The starting design was a nanobody (VHH) modelled against a response regulator from Bacteroidota, with its three CDR loops and part of its framework resting on the target.

Target sequence: MANEDKKIFICDDDQGILDVLEIILESQGYMIFKEIDSTLLFNKLKEEKGDLLLLDLWMPVLSGHELINIIRKDPQTKKLPIIVLSASRNEKDMALNAGANQFISKPFDMDEIITSVEKIIK

Starting nanobody: EVQLVESGGGLVQAGGSLRLSCAASGRTDSITSMGWFRQAPGKERTFVARISWSDGSTYYADSVKGRFTISRDNAKNTVYLQMNSLKPEDTAIYYCAAKTLDPYGIISDYWGQGTQVTVSS

Every structure described here, like every gain, loss or unchanged result, was estimated by computation rather than measured. Residues are numbered sequentially along each chain, not by an antibody scheme.

In CDR3, Lys99 formed salt bridges with target Asp12, Asp13 and Asp56. Binder Arg50 also paired with target Asp13, while binder Thr32 and Ser33 hydrogen-bonded to target Asp14. Further along CDR3, Leu101 and Ile107 lay against a hydrophobic target surface that included Ile17, Val20, Phe108 and Met110. The framework's Phe37 and Phe47 covered the target loop from Trp58 to Pro60. This design was the first template, meaning the best design so far, on which each trial was built and against which it was judged.

In trial 1, variant p.Ser33Asn + p.Lys99Asn behaved in the model as a severely compromised binder. The complex could not be predicted reliably, leaving the new contacts unknown. Asparagine is short and uncharged, so it probably could not replace Lys99 among the target's aspartates, although disturbing the hydrogen bond from binder Ser33 may also have mattered.

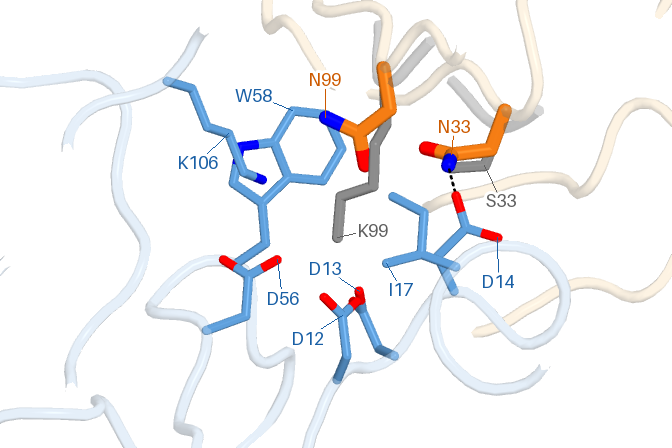
Mutations p.Ser33Asn + p.Lys99Asn, with old side chains gray, new ones orange and target residues, including Asp12, Asp13, Asp14 and Asp56, blue. Here and below, any dashes link polar atoms that lie close in one sampled model; a bond that most other predictions lack is treated as absent in the text.

In trial 2, p.Thr32Asp + p.Ile106Thr yielded a binder predicted to be equivalent to the template. Binder Asp32 still touched target Asp14, but like charges now sat together where a hydrogen bond had been. Binder position 106 remained peripheral, and neighbouring Ile107 gained contact with target Leu21, so small losses and gains may have cancelled.

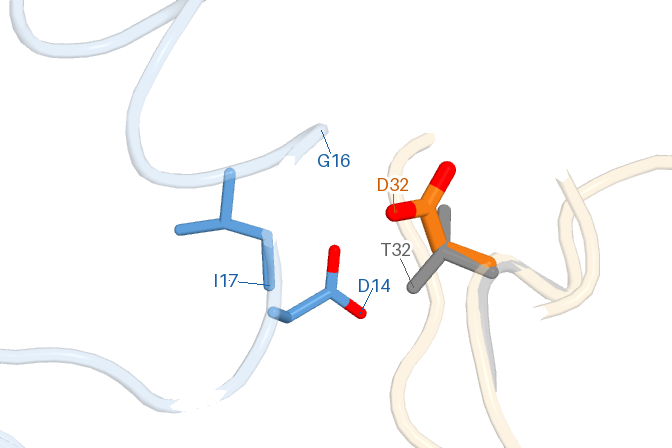
Mutation p.Thr32Asp beside target Asp14, Gly16 and Ile17.

In trial 3, the p.Gly105Asp + p.Ile106Tyr variant was computed to be a worse binder than the template. Both original residues had only grazed the target between Pro107 and Met110, and the variant had no dependable placement. A new negative charge near target Asp109, lost glycine flexibility or tyrosine's bulk could each have contributed.

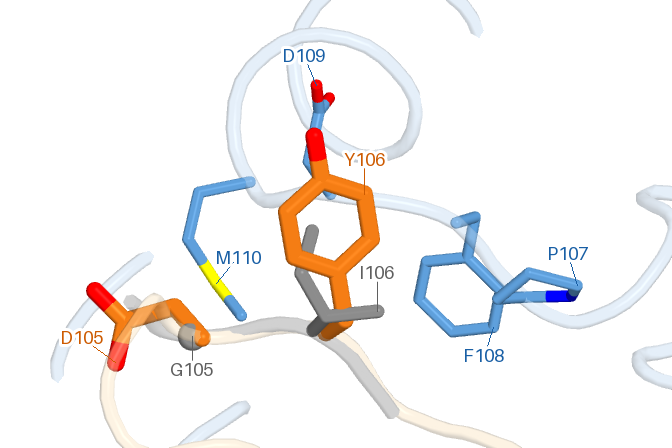
Mutations p.Gly105Asp + p.Ile106Tyr beside target Pro107, Phe108, Asp109 and Met110.

In trial 4, variant p.Ile106Thr behaved as the template's equal in predicted binding. Threonine, like isoleucine before it, only brushed target Pro107, Phe108 and Asp109. With so little surface involved, exchanging one beta-branched side chain for a more polar one apparently cost little. The starting design remained the template.

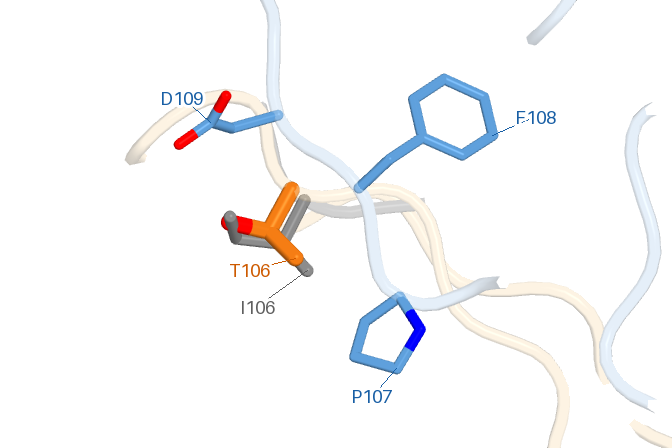
Mutation p.Ile106Thr beside target Pro107, Phe108 and Asp109.

In trial 5, applying p.Leu101Ile + p.Gly105Phe gave a binder predicted to hold the target more tightly. Where Leu101 had met only target Val20, Ile101 lay along Gly16, Ile17 and Val20 of the target helix. Phe105 placed a ring against target Val20 and Met110, where glycine had offered no side chain, and binder Ile107 reached target Leu21. Fuller burial of this hydrophobic patch was the likely benefit, though neither mutation was tested alone. Both entered the template.

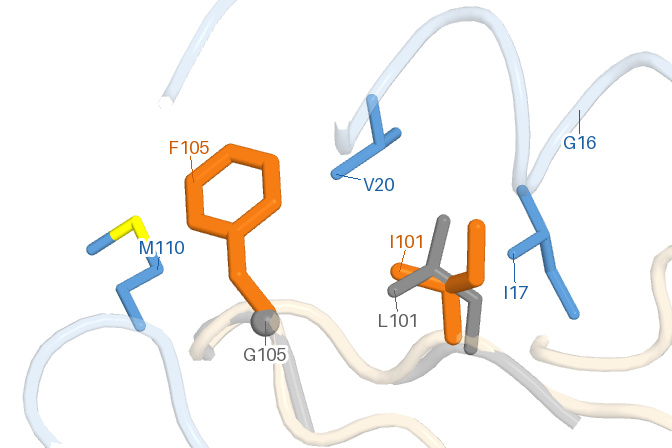
Mutations p.Leu101Ile + p.Gly105Phe with target Gly16, Ile17, Val20 and Met110.

In trial 6, the p.Ile101Ser + p.Ile106Phe variant was predicted to be a far worse binder than the template. Ile101 had covered the target helix and Ile106 had by now settled against target Asp109, but their replacements could not be located with confidence. Small, polar serine probably left the helix poorly covered, and phenylalanine may have crowded the edge of the interface.

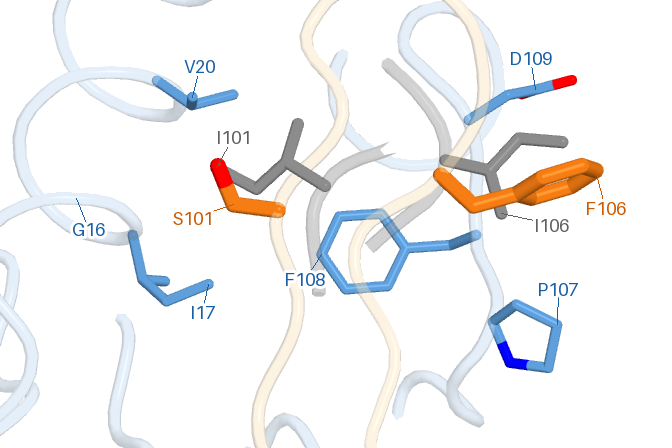
Mutations p.Ile101Ser + p.Ile106Phe with target Ile17, Val20, Phe108 and Asp109.

In trial 7, variant p.Ser108Leu behaved computationally as a greatly weakened binder. The serine had made only glancing contact with target Lys106 and Pro107, and no trustworthy complex emerged for leucine. The contacts did not explain so large a loss, though the site may have lacked room for a bigger side chain.

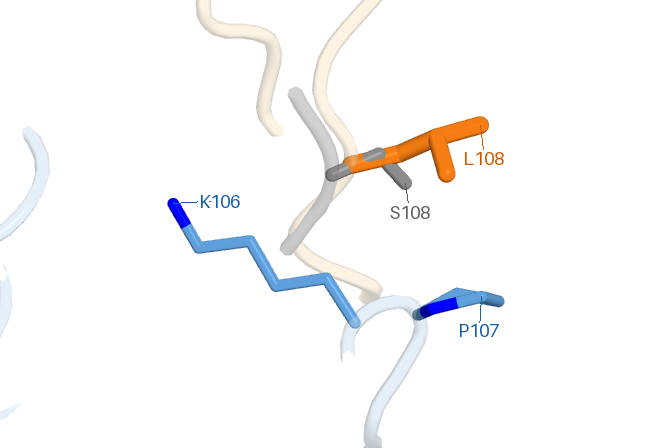
Mutation p.Ser108Leu next to target Lys106 and Pro107.

In trial 8, p.Tyr59Leu + p.Ala98Thr produced a binder with about the template's expected affinity. Leu59 kept the tyrosine's contact with target Pro60 but lost that with Val61, while binder position 98 skimmed target Trp58 both before and after. The aromatic ring thus seemed dispensable, but neither mutation was kept.

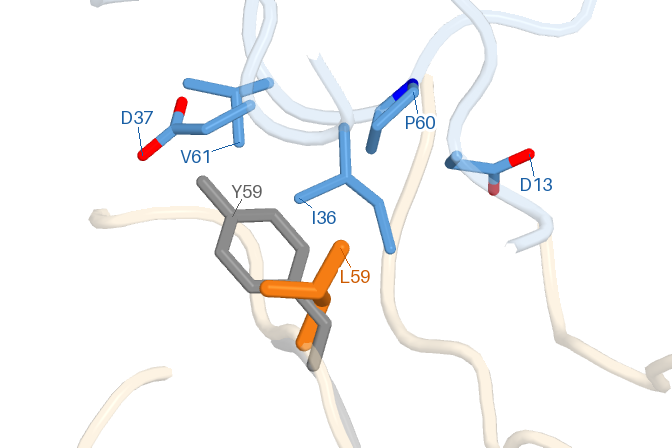
Mutation p.Tyr59Leu with target residues including Pro60 and Val61.

In trial 9, the p.Thr32Arg + p.Lys99Tyr variant was modelled as a much poorer binder than the template. Arg32 replaced a hydrogen bond to target Asp14 with a salt bridge. Tyr99 hydrogen-bonded to target Asp12 and Asp56 and lay against Ile17, Trp58 and Lys106, but the salt bridges of binder Lys99 were gone. Binder Ser33 also lost its bond to target Asp14, and binder Ile107 its contact with target Leu21. The likely lesson was that neutral hydrogen bonds could not substitute for a positive charge within an acidic cluster.

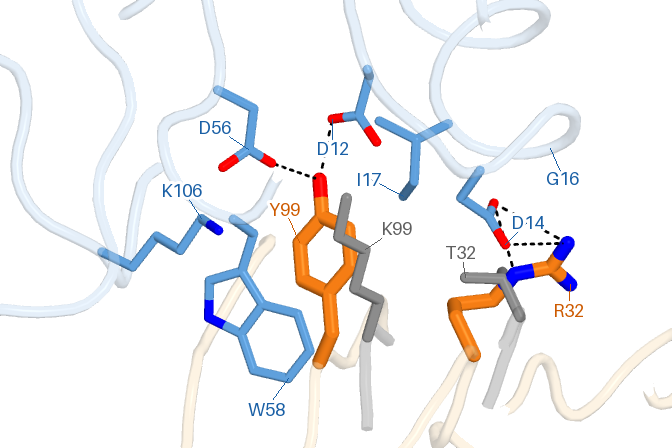
Mutations p.Thr32Arg + p.Lys99Tyr among target Asp12, Asp14, Asp56 and Trp58.

In trial 10, variant p.Ala97Leu behaved as an improved binder in the prediction. Although larger, leucine touched target Trp58 less than alanine had, and framework Arg45 came to rest against that ring. Binder Lys99 no longer leaned on target Trp58 or sat close to the like-charged target Lys106, and binder Asp109 lost contact with target Ala87. The gain therefore seemed indirect, perhaps arising from repacking around the tryptophan and reduced repulsion. Leu97 joined the template.

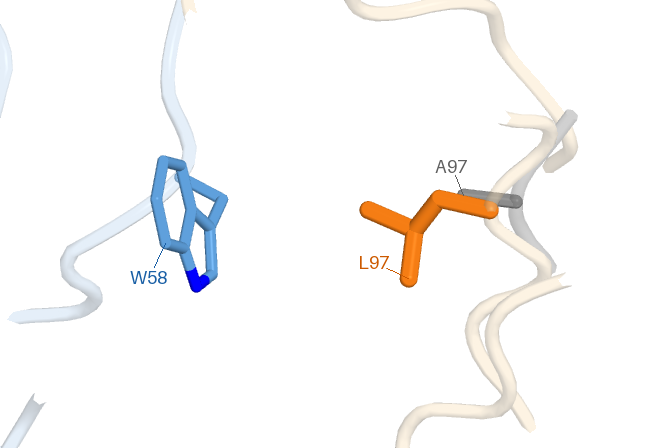
Mutation p.Ala97Leu beside target Trp58.

In trial 11, p.Thr32Lys + p.Lys99Ile yielded a binder expected to be far looser than the template. No reliable arrangement was found. Isoleucine could reproduce neither the salt bridges of Lys99 nor its hydrogen bond to the backbone of target Trp58. As in trial 9, a positive residue in place of Thr32, the partner of target Asp14, did not rescue a design lacking Lys99, suggesting that the location of the charge mattered.

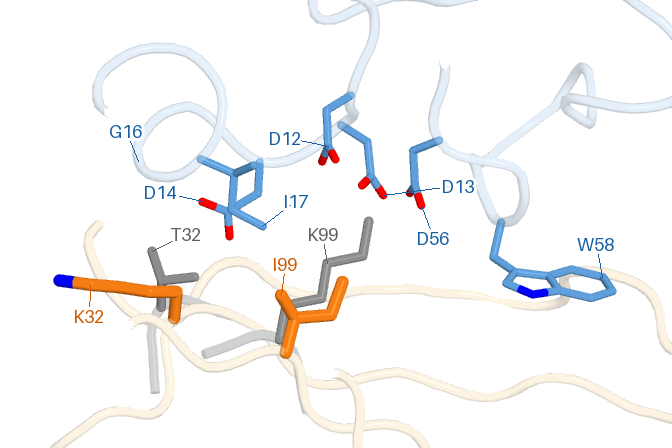
Mutations p.Thr32Lys + p.Lys99Ile among target Asp12, Asp13, Asp14, Asp56 and Trp58.

In trial 12, the p.Phe105Gly + p.Ile107Ser variant was a far worse binder than the template by prediction, and its position on the target was uncertain. Phe105 had covered target Val20 and Met110, while Ile107 had fitted against target Ile17, Leu21 and Phe108. Removing both side chains presumably exposed this patch, and may have loosened the backbone hydrogen bond between binder position 107 and target Phe108.

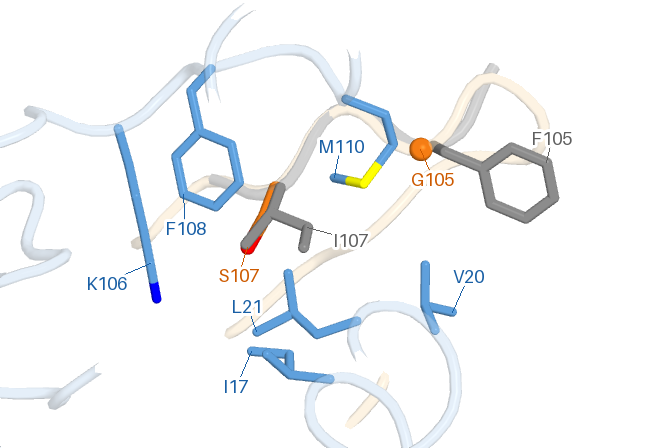
Mutations p.Phe105Gly + p.Ile107Ser with target Ile17, Val20, Leu21, Phe108 and Met110.

In trial 13, variant p.Thr32Ser + p.Asp109Ser behaved in the model as a stronger binder. Ser32 preserved the hydrogen bond to target Asp14. Binder Asp109 had formed a salt bridge with target Lys106 but also sat near the negative target Asp56, whereas Ser109 hydrogen-bonded to that lysine without the conflict. Elsewhere, binder Ser33 added a backbone hydrogen bond to target Asp14, Phe105 reached target Ile24, and Ser108 settled against target Pro107. Relief of repulsion plausibly outweighed the lost salt bridge, although the two mutations were not separated. Both were carried forward.

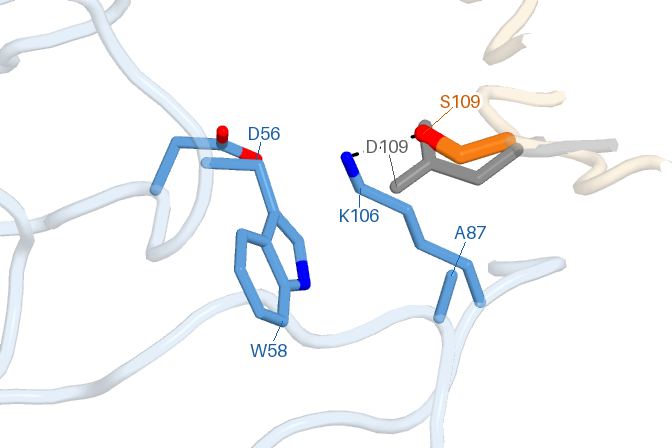
Mutation p.Asp109Ser with target Asp56, Trp58, Ala87 and Lys106.

In trial 14, applying p.Arg50Tyr + p.Ser108Asn gave a binder computed to be much looser than the template. The variant could not be placed with any certainty. Tyrosine lacked the charge for the salt bridge between Arg50 and target Asp13, while asparagine enlarged the binder residue beside target Pro107, where leucine had already fared badly. Either change could have caused the loss.

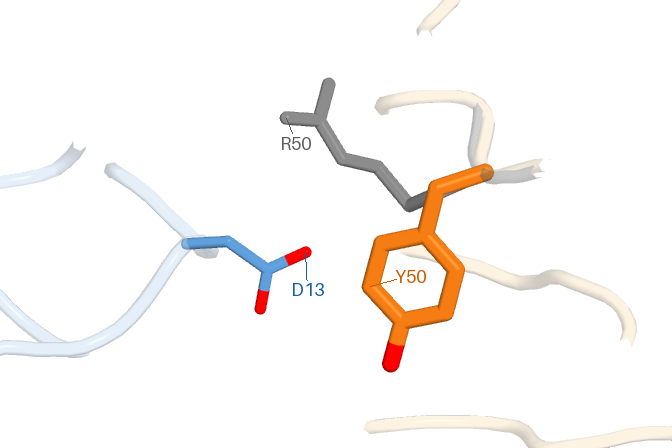
Mutation p.Arg50Tyr beside target Asp13, with the variant laid onto the earlier design's pose.

In trial 15, the p.Gly35Ser + p.Ile106Thr variant was predicted to be a better binder than the template. Binder position 35 had no consistent target contact before or after, and Thr106 only brushed the target loop where isoleucine had rested on target Asp109. Binder Arg50, however, drew against target Asp13 and hydrogen-bonded to its backbone, restoring contacts seen in the starting design. Since p.Ile106Thr alone had been neutral, Ser35 may have helped indirectly, but that earlier trial used a different template. Both mutations were kept.

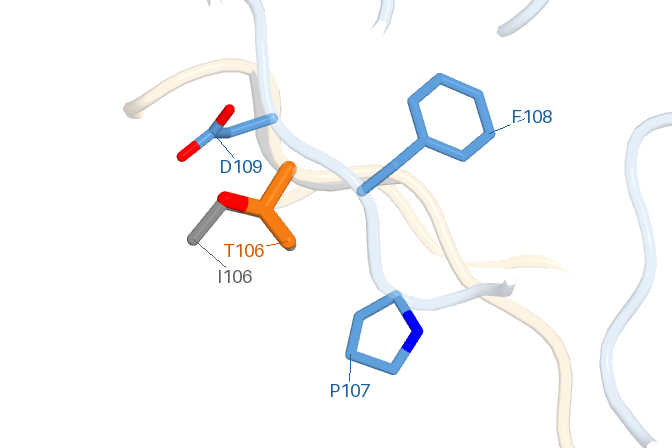
Mutation p.Ile106Thr next to target Pro107, Phe108 and Asp109.

The variant from trial 15 was the best overall, with a confidently modelled interface and far better predicted binding than the start. It carried p.Thr32Ser + p.Gly35Ser + p.Ala97Leu + p.Leu101Ile + p.Gly105Phe + p.Ile106Thr + p.Asp109Ser.

Final nanobody: EVQLVESGGGLVQAGGSLRLSCAASGRTDSISSMSWFRQAPGKERTFVARISWSDGSTYYADSVKGRFTISRDNAKNTVYLQMNSLKPEDTAIYYCLAKTIDPYFTISSYWGQGTQVTVSS

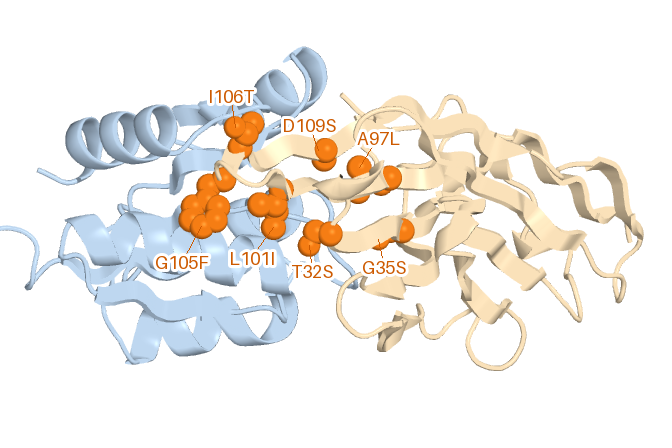
The whole final complex, with the target pale blue, the binder pale orange and the side chains that differ from the start as orange spheres.

Against this target, the predictions favored well-placed positive charge at the acidic cluster: binder Lys99 among target Asp12, Asp13 and Asp56, supported by binder Arg50. Around it they favored small hydroxyl side chains, at binder positions 32 and 33 for target Asp14 and at 109 for target Lys106. The target's hydrophobic patch was best served by binder Ile101, Phe105 and Ile107, and target Trp58 by a surround of framework Phe37, Arg45 and Trp111, with leucine nearby at binder position 97.

The changes to avoid in the binder, mostly inferred from paired mutations, were removing the charge at 99 or 50, shrinking the hydrophobic side chains at 101, 105 and 107, and placing an acid at 105 or an aromatic ring at 106. The predictions also favored keeping serine at binder position 108, where a light contact did not mean freedom to add bulk.